# Minibinder variants against a Zixibacteria tail protein

The target was a tail protein from a candidate division Zixibacteria bacterium, possibly a single domain of it.

Target sequence: MASNTILIGGSPEKQEYTCSEAITPGMLCEPGATANTMKKHATAGGAAAAIVAFEDELQGNEITDAYSANNKGIFLHCKPGDRLYMLLANGENAAWGAKLESNGDGYLRVVDADTSAGTVIPGSIRFWNCGAAVDLSDSSGADPSTYRIYVEVM

Starting binder sequence: SEIEELIEALREELEEMIENGESVEAIRDVVDAFGRKYMHQGAPIEDINLFFDIMKEIMRLIEENQ

A model of the two together, with the target as the first chain:
């Protein structure tokens, strides 16, 4: 069985940053207020660079082991075509081909085609579900940090 | 491998569905059933990438035939 890893395909650049808050591998991230820091992407539907938290395998950590605030974490600066094992927000139903945007808490959410026609922020849609559907609409009681989705960077 | 052969058979089935003018919804249902059965957490990364490559090509064919 393959090990749990965020990087599925491609060769994104790995970089180390200080986490300004707890961050789970697979979360969508953005620069924090202080130089060389990272935080979870905080603006639902907002513009995002494809920066994704990566597991610290060398410390024996898995993708479920969050980085603590003020600790160093590893992050991927991704390019179109890179493939990742990210987090999907609880309650989402991401069909094959669904376009994904920031949920504002490090998770991804499905872009609502009915509401996005005139309101899509440039640079907000960075990922898509290139595989089979992931349906979390009936995920009662589950820990949201366990909801993973294979995505490709756009 | 066994999964590689199943993915190639899936590709042939989906291509035939496209040629026969079957709906995108019908094609998506077949893709989703396959994914639920074989593309779970812990599937080999090589099989996941092969599946994704084929799914991208199928999506391109669907768009081309619209």
């Amino acid at each position: 069985m393959a090990s749990n890893t965020i990087l599925i395909g491609g060769s994104p650049e790995k970089q180390e940053y200080t986490c300004s808050e707890a961050i789970t591998p697979g979360m969508l991230c953005e620069p924090g207020a202080t130089a060389n820091t990272m935080k979870k992407h905080a603006t639902a539907g907002g513009a995002a660079a494809a920066i994704v938290a990566f597991e610290d395998e060398l410390q024996g950590n898995e993708i479920t082991d969050a980085y603590s605030a003020n600790n160093k974490g590893i992050f991927l600066h991704c390019k179109p075509g890179d493939r990742l094992y990210m987090l999907l927000a609880n309650g989402e139903n991401a069909a094959w081909g669904a376009k994904l945007e920031s949920n504002g808490d490090g998770y991804l959410r499905v872009v609502d085609a009915d509401t996005s026609a005139g309101t899509v922020i440039p640079g907000s849609i960075r990922f898509w579900n290139c595989g089979a559907a992931v349906d979390l609409s009936d995920s009662s009681g589950a820990d949201p940090s366990t909801y993973r989705i294979y995505v490709e960077v756009m | 491998s066994e999964i590689e052969e199943l993915i190639e058979a899936l590709r042939e089935e989906l291509e035939e569905m496209i040629e026969n003018g079957e709906s995108v919804e019908a094609i998506r249902d077949v893709v989703d059933a396959f994914g639920r059965k074989y593309m779970h957490q812990g599937a080999p990364i090589e099989d996941i990438n092969l599946f994704f490559d084929i799914m991208k090509e199928i999506m391109r064919l669907i768009e081309e035939n619209q």

All structures and binding outcomes here were computed, and none came from an experiment.

## 1. P44→S and F52→M

When P44→S and F52→M were applied, predicted binding strengthened. In the binder's helix 3, F52 had rested against target R83, C130, G131 and Y150. M52 kept R83, C130 and Y150 but exchanged G131 for V151. Loop residue P44 had only grazed target A2, and S44 made no lasting contact. Elsewhere, binder D32 lost its hydrogen bond to the target A133 backbone, and binder Q41 left target Y85.

A flexible methionine may have fitted this largely nonpolar patch better than a rigid ring, although neither edit was tested alone. Both were carried forward, and this variant became the template.

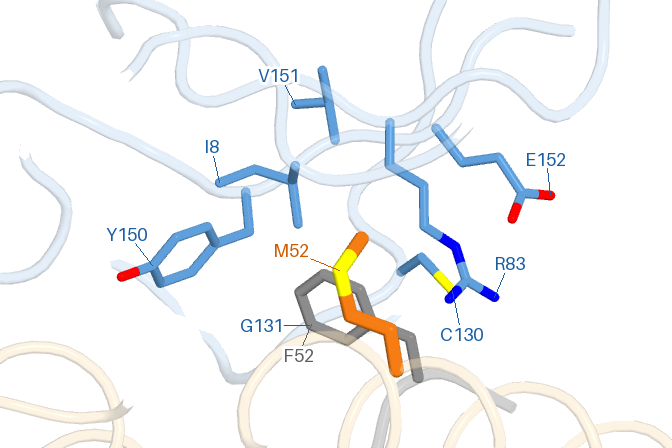
F52→M near target R83, C130, G131, Y150 and V151, with the old side chain in gray, the new one in orange and target residues in blue. Each close-up shows one of several predicted models, with close polar atoms joined by dashes; the text follows the consensus of the predictions, so the two can differ.

## 2. Q41→Y and M55→K

Q41→Y with M55→K appeared to impair predicted binding severely, and the variant could not be placed reliably on the target. In the template, loop residue Q41 only brushed target A2, whereas M55 in helix 3 lay against target W96. Putting a charge where a nonpolar side chain had covered the tryptophan was a plausible cause, though the tyrosine could also have contributed. The template stayed as it was.

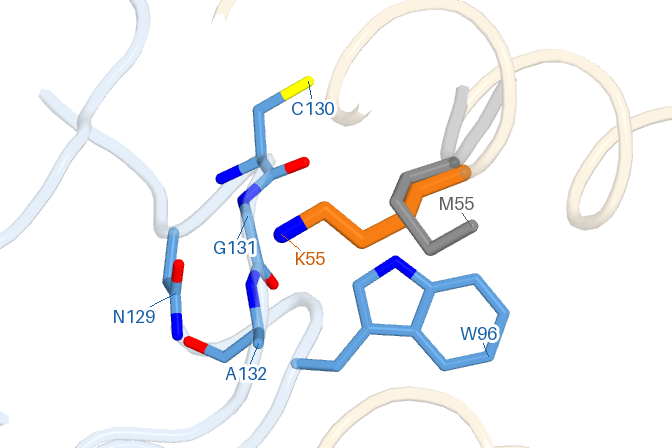
M55→K, laid onto the template's pose, near target W96, C130 and G131.

## 3. M55→S and K56→Q

The M55→S, K56→Q variant was a drop, predicted to bind far worse. No dependable pose emerged. These neighbors in helix 3 had served different sites: M55 touched target W96, while K56 lay along target W128 and E152 and formed a salt bridge with the latter. Serine was probably too short and polar to cover W96, and neutral glutamine could not replace the ion pair.

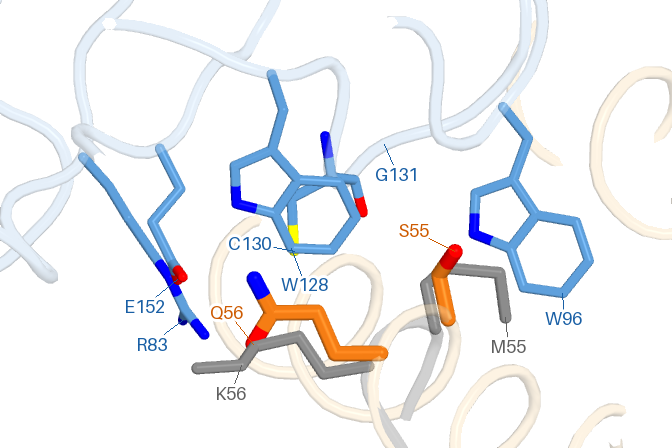
M55→S and K56→Q, laid onto the template's pose, near target W96, W128 and E152.

## 4. G35→I and D53→R

Status of G35→I with D53→R: predicted affinity fell far below the template's. The binder's position on the target became uncertain. G35 in helix 2 had made slight contact with target A132, and a branched side chain may not have had room there. D53 in helix 3 had formed a salt bridge with target R83, so arginine would have set like charges side by side. Either edit could have accounted for the loss.

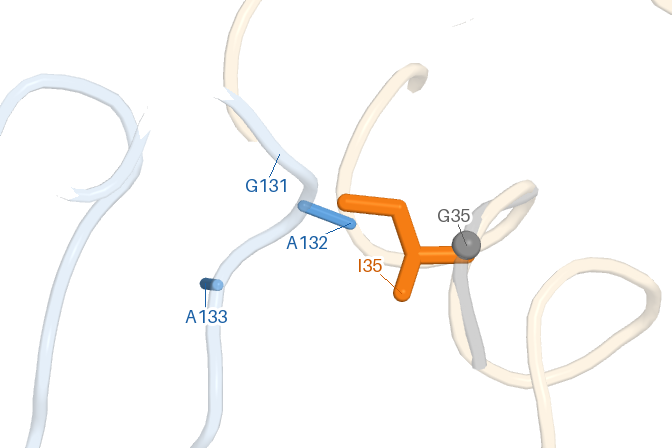
G35→I, laid onto the template's pose, near target G131, A132 and A133.

## 5. Q41→Y and K56→F

With Q41→Y and K56→F in place, modelled binding weakened greatly. Binder Y41 made no stable contact, where glutamine had skimmed target A2. F56 still leaned on target W128, but the contact and salt bridge with target E152 were gone. This suggested that a nonpolar side chain could do only part of the lysine's job. However, Q41→Y had also been present in variant 2 and could not be cleared.

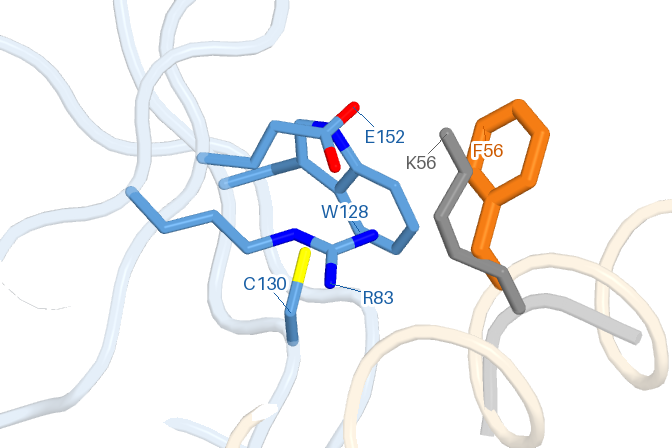
K56→F near target R83, W128, C130 and E152.

## 6. A43→V and F51→H

A43→V with F51→H appeared to improve predicted binding. In helix 3, H51 sat against target G131 and A132, just as F51 had. In the loop, V43 touched target A2 as lightly as alanine had. Elsewhere, binder I27 lost contact with target W96.

The contacts did not explain the gain. Histidine may have suited this spot by keeping a flat ring while being more polar beside the target's loop backbone, but the valine could equally have mattered. Both edits were carried forward into the new template.

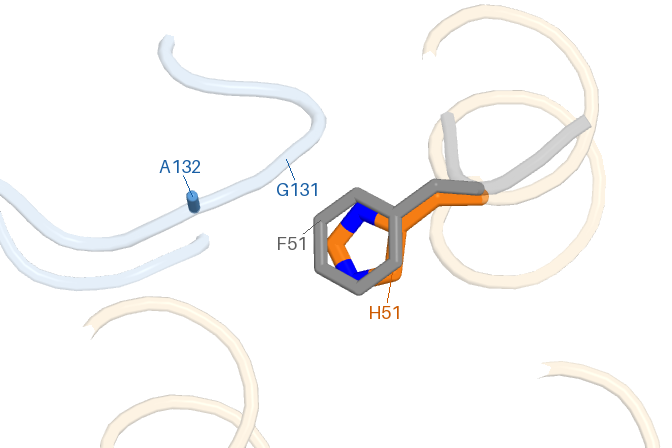
F51→H beside target G131 and A132.

## 7. L10→N and D32→N

The L10→N, D32→N variant was set aside, with far poorer computed binding. In the template, D32 in helix 2 hydrogen-bonded to the backbone of target W96 and touched target A133, and N32 did both as well. Position 10 in helix 1 had no regular contact with the target before or after.

The contacts therefore left the loss unexplained. Asparagine at 10 may have weakened the binder's own helical bundle, or the neutral amide at 32 may have made a weaker hydrogen bond than the carboxylate.

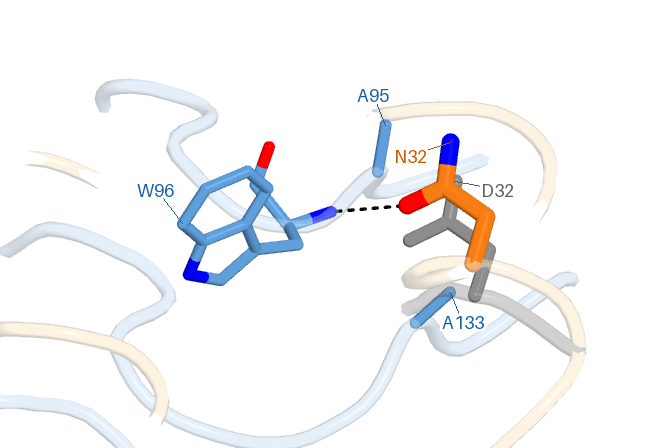
D32→N near target A95, W96 and A133.

## 8. D32→P and M55→F

Status of D32→P with M55→F: expected affinity was sharply diminished from the template. The prediction settled on no trustworthy pose. Proline could not reproduce the hydrogen bond from binder D32 to the target W96 backbone, and it tends to distort helices. Binder M55 lay against both W96 and G131 of the target in this template, a space that may have been too tight for a rigid ring.

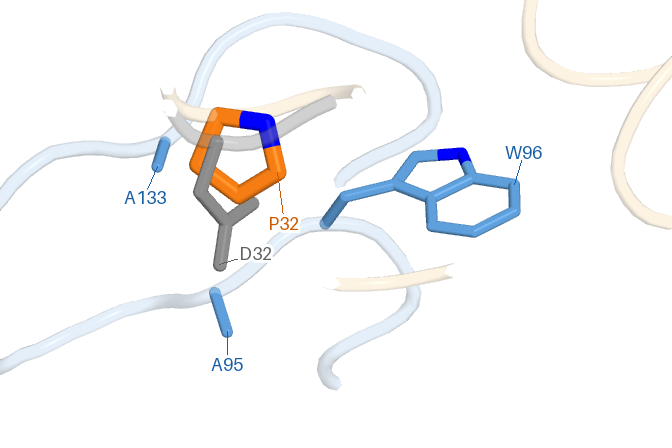
D32→P, laid onto the template's pose, near target A95, W96 and A133.

## 9. H51→Q and K56→A

When H51→Q and K56→A were applied, predicted binding became much weaker. Binder Q51 lost the contact that histidine had made with target G131 and A132. A56 still touched target W128 but no longer reached E152. A new backbone-to-backbone hydrogen bond between binder H40 and target M1 evidently did not compensate.

Phenylalanine and histidine had both held the contact at position 51, so a ring seemed to matter there. Its share of the loss could not be separated from that of the missing salt bridge.

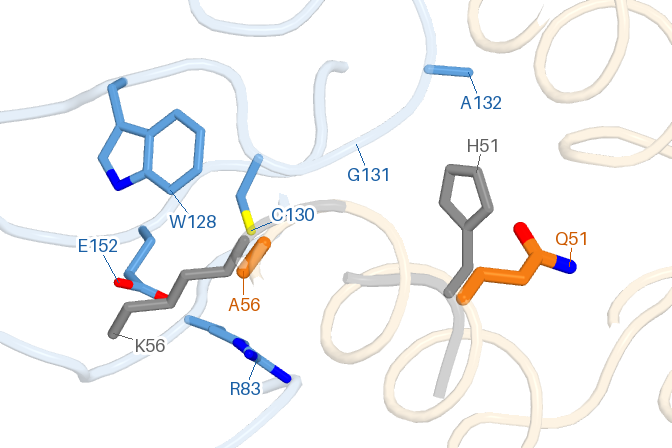
H51→Q and K56→A near target G131, A132, W128 and E152.

## 10. R28→L and V31→F

R28→L with V31→F appeared to cost a great deal of predicted affinity. Both positions faced target W96 from helix 2. L28 stayed against it but lacked arginine's hydrogen bond to its backbone. F31 kept valine's contact with W96 and extended to target G131 and A132, and binder I45 gained a contact with target T5.

Meanwhile, binder M39 left target A132, binder H51 left target G131, and the backbone of binder N49 lost its hydrogen bond to target R83. The larger ring may have displaced neighbors that already fitted well.

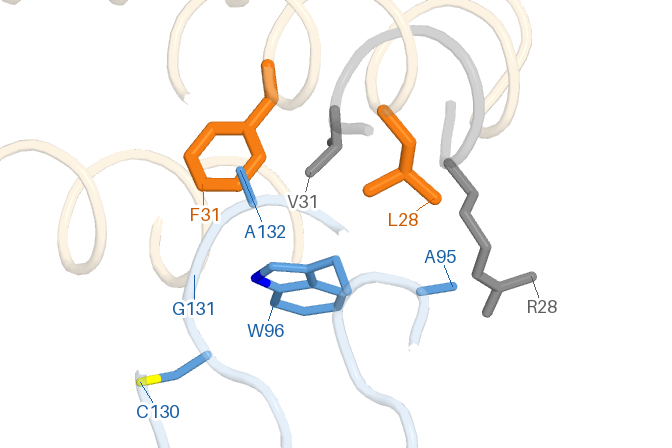
R28→L and V31→F near target W96, G131 and A132.

## 11. D32→N and M39→I

The D32→N, M39→I variant was dropped, as it was modelled to bind much less well. This time binder N32 only brushed target W96 and A133, without the hydrogen bond. Loop residue M39 had lain against target A132, whereas I39 made only glancing contact with target M1 and Y150. Binder H51 also lost target G131, while binder H40 gained a backbone hydrogen bond with target M1.

Since N32 had kept its bond in variant 7, the shorter, branched isoleucine may have helped loosen this side of the interface.

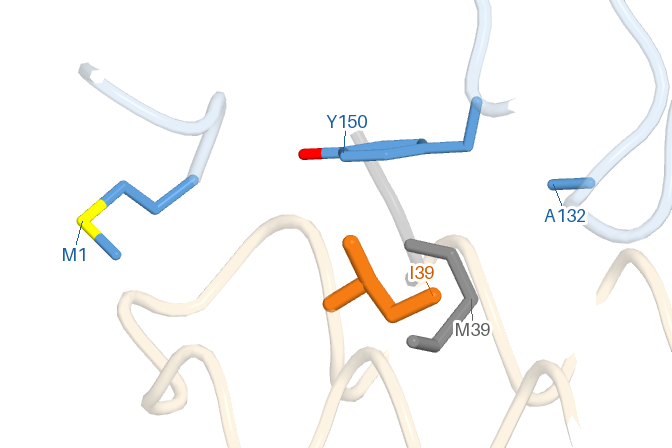
M39→I near target M1, A132 and Y150.

## 12. D53→Y and M55→F

Status of D53→Y with M55→F: computed affinity was far lower than the template's. No convincing binding arrangement was found. Tyrosine removed the charge that had paired binder D53 with target R83, and phenylalanine again replaced the methionine lying against target W96 and G131. Two bulky rings on this face of helix 3 may also have kept it from seating.

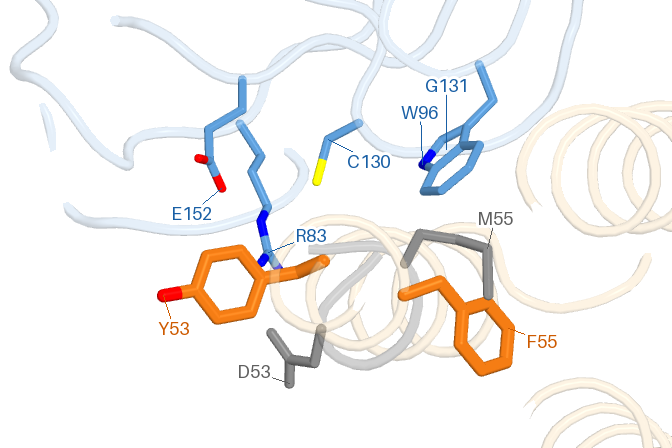
D53→Y and M55→F, laid onto the template's pose, near target R83, W96 and G131.

## 13. R28→Q and N49→Q

Once R28→Q and N49→Q were made, predicted binding weakened markedly, and the binder shifted on the target. N49 in helix 3 had touched target I8, hydrogen-bonded to its backbone, and bonded to target R83 through both side chain and backbone. Q49 instead lay against target P31. Binder Q28 met target P122 in place of W96, and binder M39 lost target A132.

Glutamine carries the same amide as asparagine, but its extra carbon may have spoiled the geometry. Losing the arginine could also have driven the shift.

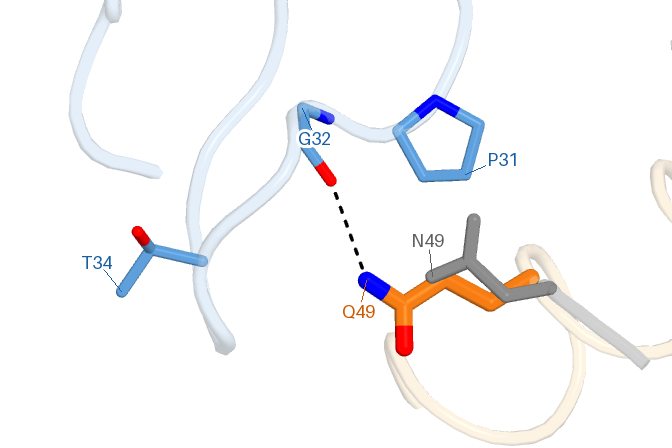
N49→Q, with the template laid onto the new pose, near target P31, G32 and T34.

## 14. R28→P and K56→E

R28→P with K56→E appeared to damage predicted binding heavily, leaving no credible pose. Proline could not supply the hydrogen bond from binder R28 to the target W96 backbone and may have disturbed helix 2. Glutamate at binder position 56 would have faced target E152, turning an attraction into a likely repulsion.

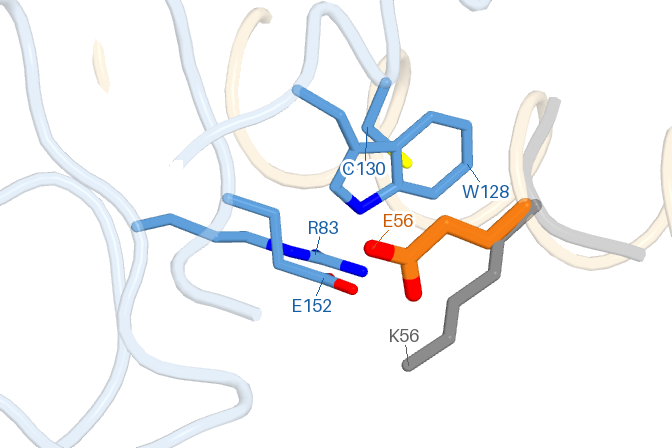
K56→E, laid onto the template's pose, near target R83, W128 and E152.

## 15. D32→S and K56→Y

The D32→S, K56→Y variant was not kept, since it was expected to bind far worse. Its placement on the target was unresolved. Serine may have been too short to reach the target W96 backbone as binder D32 had. Tyrosine might have lain against target W128 but, like every other replacement tried for binder K56, offered no positive charge to target E152.

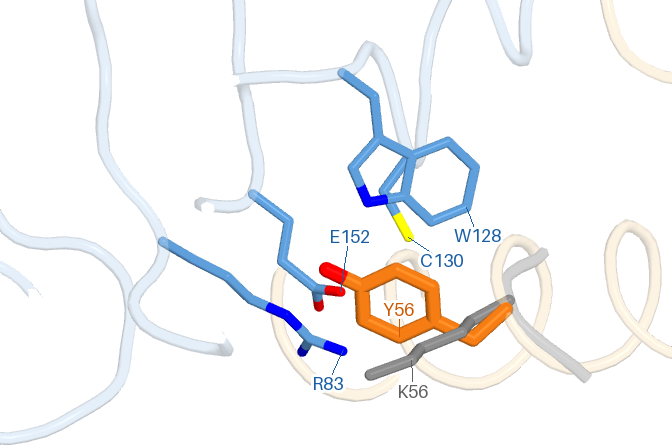
K56→Y, laid onto the template's pose, near target R83, W128 and E152.

## 16. I48→V and I58→V

Status of I48→V with I58→V: predicted affinity was diminished, though less than in the other discarded variants. Each edit removed one carbon from a helix 3 side chain. V48 kept target Y150 and added target I8, while V58 stayed against target W96. The contacts gave no clear reason for the decline, but the smaller valines may have filled the interface or the binder's core less snugly.

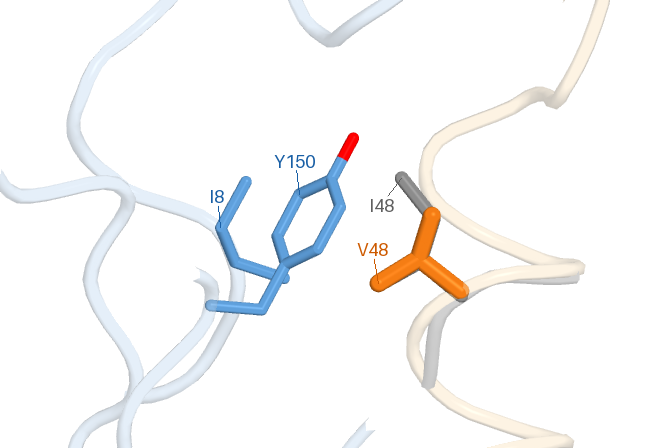
I48→V near target I8 and Y150.

## 17. R28→Y and M52→E

When R28→Y and M52→E were applied, modelled binding fell steeply, and no reliable complex was obtained. Binder M52 had nestled among target R83, C130, Y150 and V151. Despite the nearby arginine, burying a carboxylate in a site that had accepted phenylalanine and methionine was probably costly. Tyrosine at binder position 28 may also have failed to reproduce the hydrogen bond to the target W96 backbone.

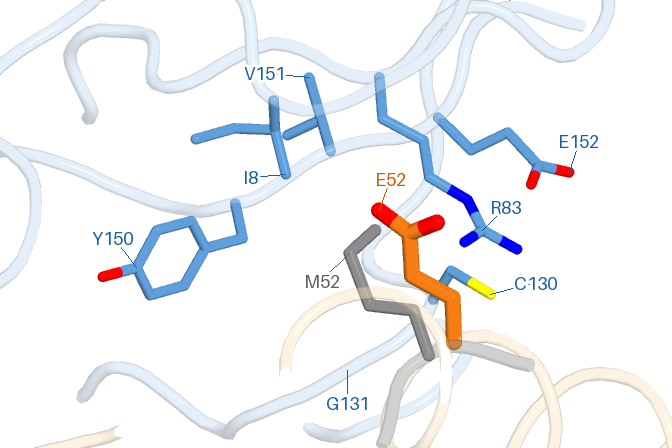
M52→E, laid onto the template's pose, near target R83, C130, Y150 and V151.

## Final design

Variant 6 was the best overall, carrying A43→V, P44→S, F51→H and F52→M. It was predicted to bind far better than the starting design, with a confidently modelled interface.

Final binder sequence: SEIEELIEALREELEEMIENGESVEAIRDVVDAFGRKYMHQGVSIEDINLHMDIMKEIMRLIEENQ

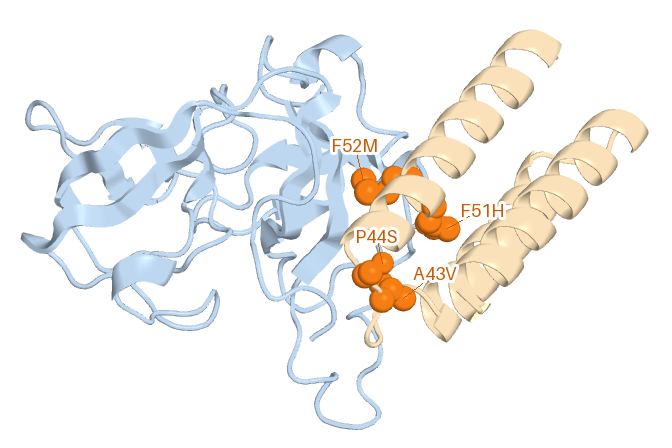
The whole final complex, with the target in pale blue, the binder in pale orange and side chains that differ from the start as orange spheres.

## What the predictions favored

Because edits came in pairs, the preference at any one position remained an inference.

Around target W96, the predictions favored nonpolar cover from binder V31, M55, I58, M59 and I62, with R28 and D32 hydrogen-bonding to the tryptophan's backbone. A flexible, medium-sized side chain seemed best at 55, where variants with lysine, serine or phenylalanine all fared poorly.

Near target Y150, they favored nonpolar side chains, with isoleucine at binder position 48 and methionine at 52. Along target G131 and A132, they favored a ring at 51, histidine in the best design, together with M39 and little bulk at 31 and 35.

The preferred polar partners were binder N49 for target I8 and R83, binder D53 for target R83, and binder K56 for target E152, with that lysine also lying along target W128.

The predictions argued against removing or reversing those charges, placing charges in the nonpolar patches, putting proline into helix 2, and crowding the interface with larger rings. Even conservative edits, such as asparagine to glutamine or isoleucine to valine, appeared only in variants with weaker predicted binding.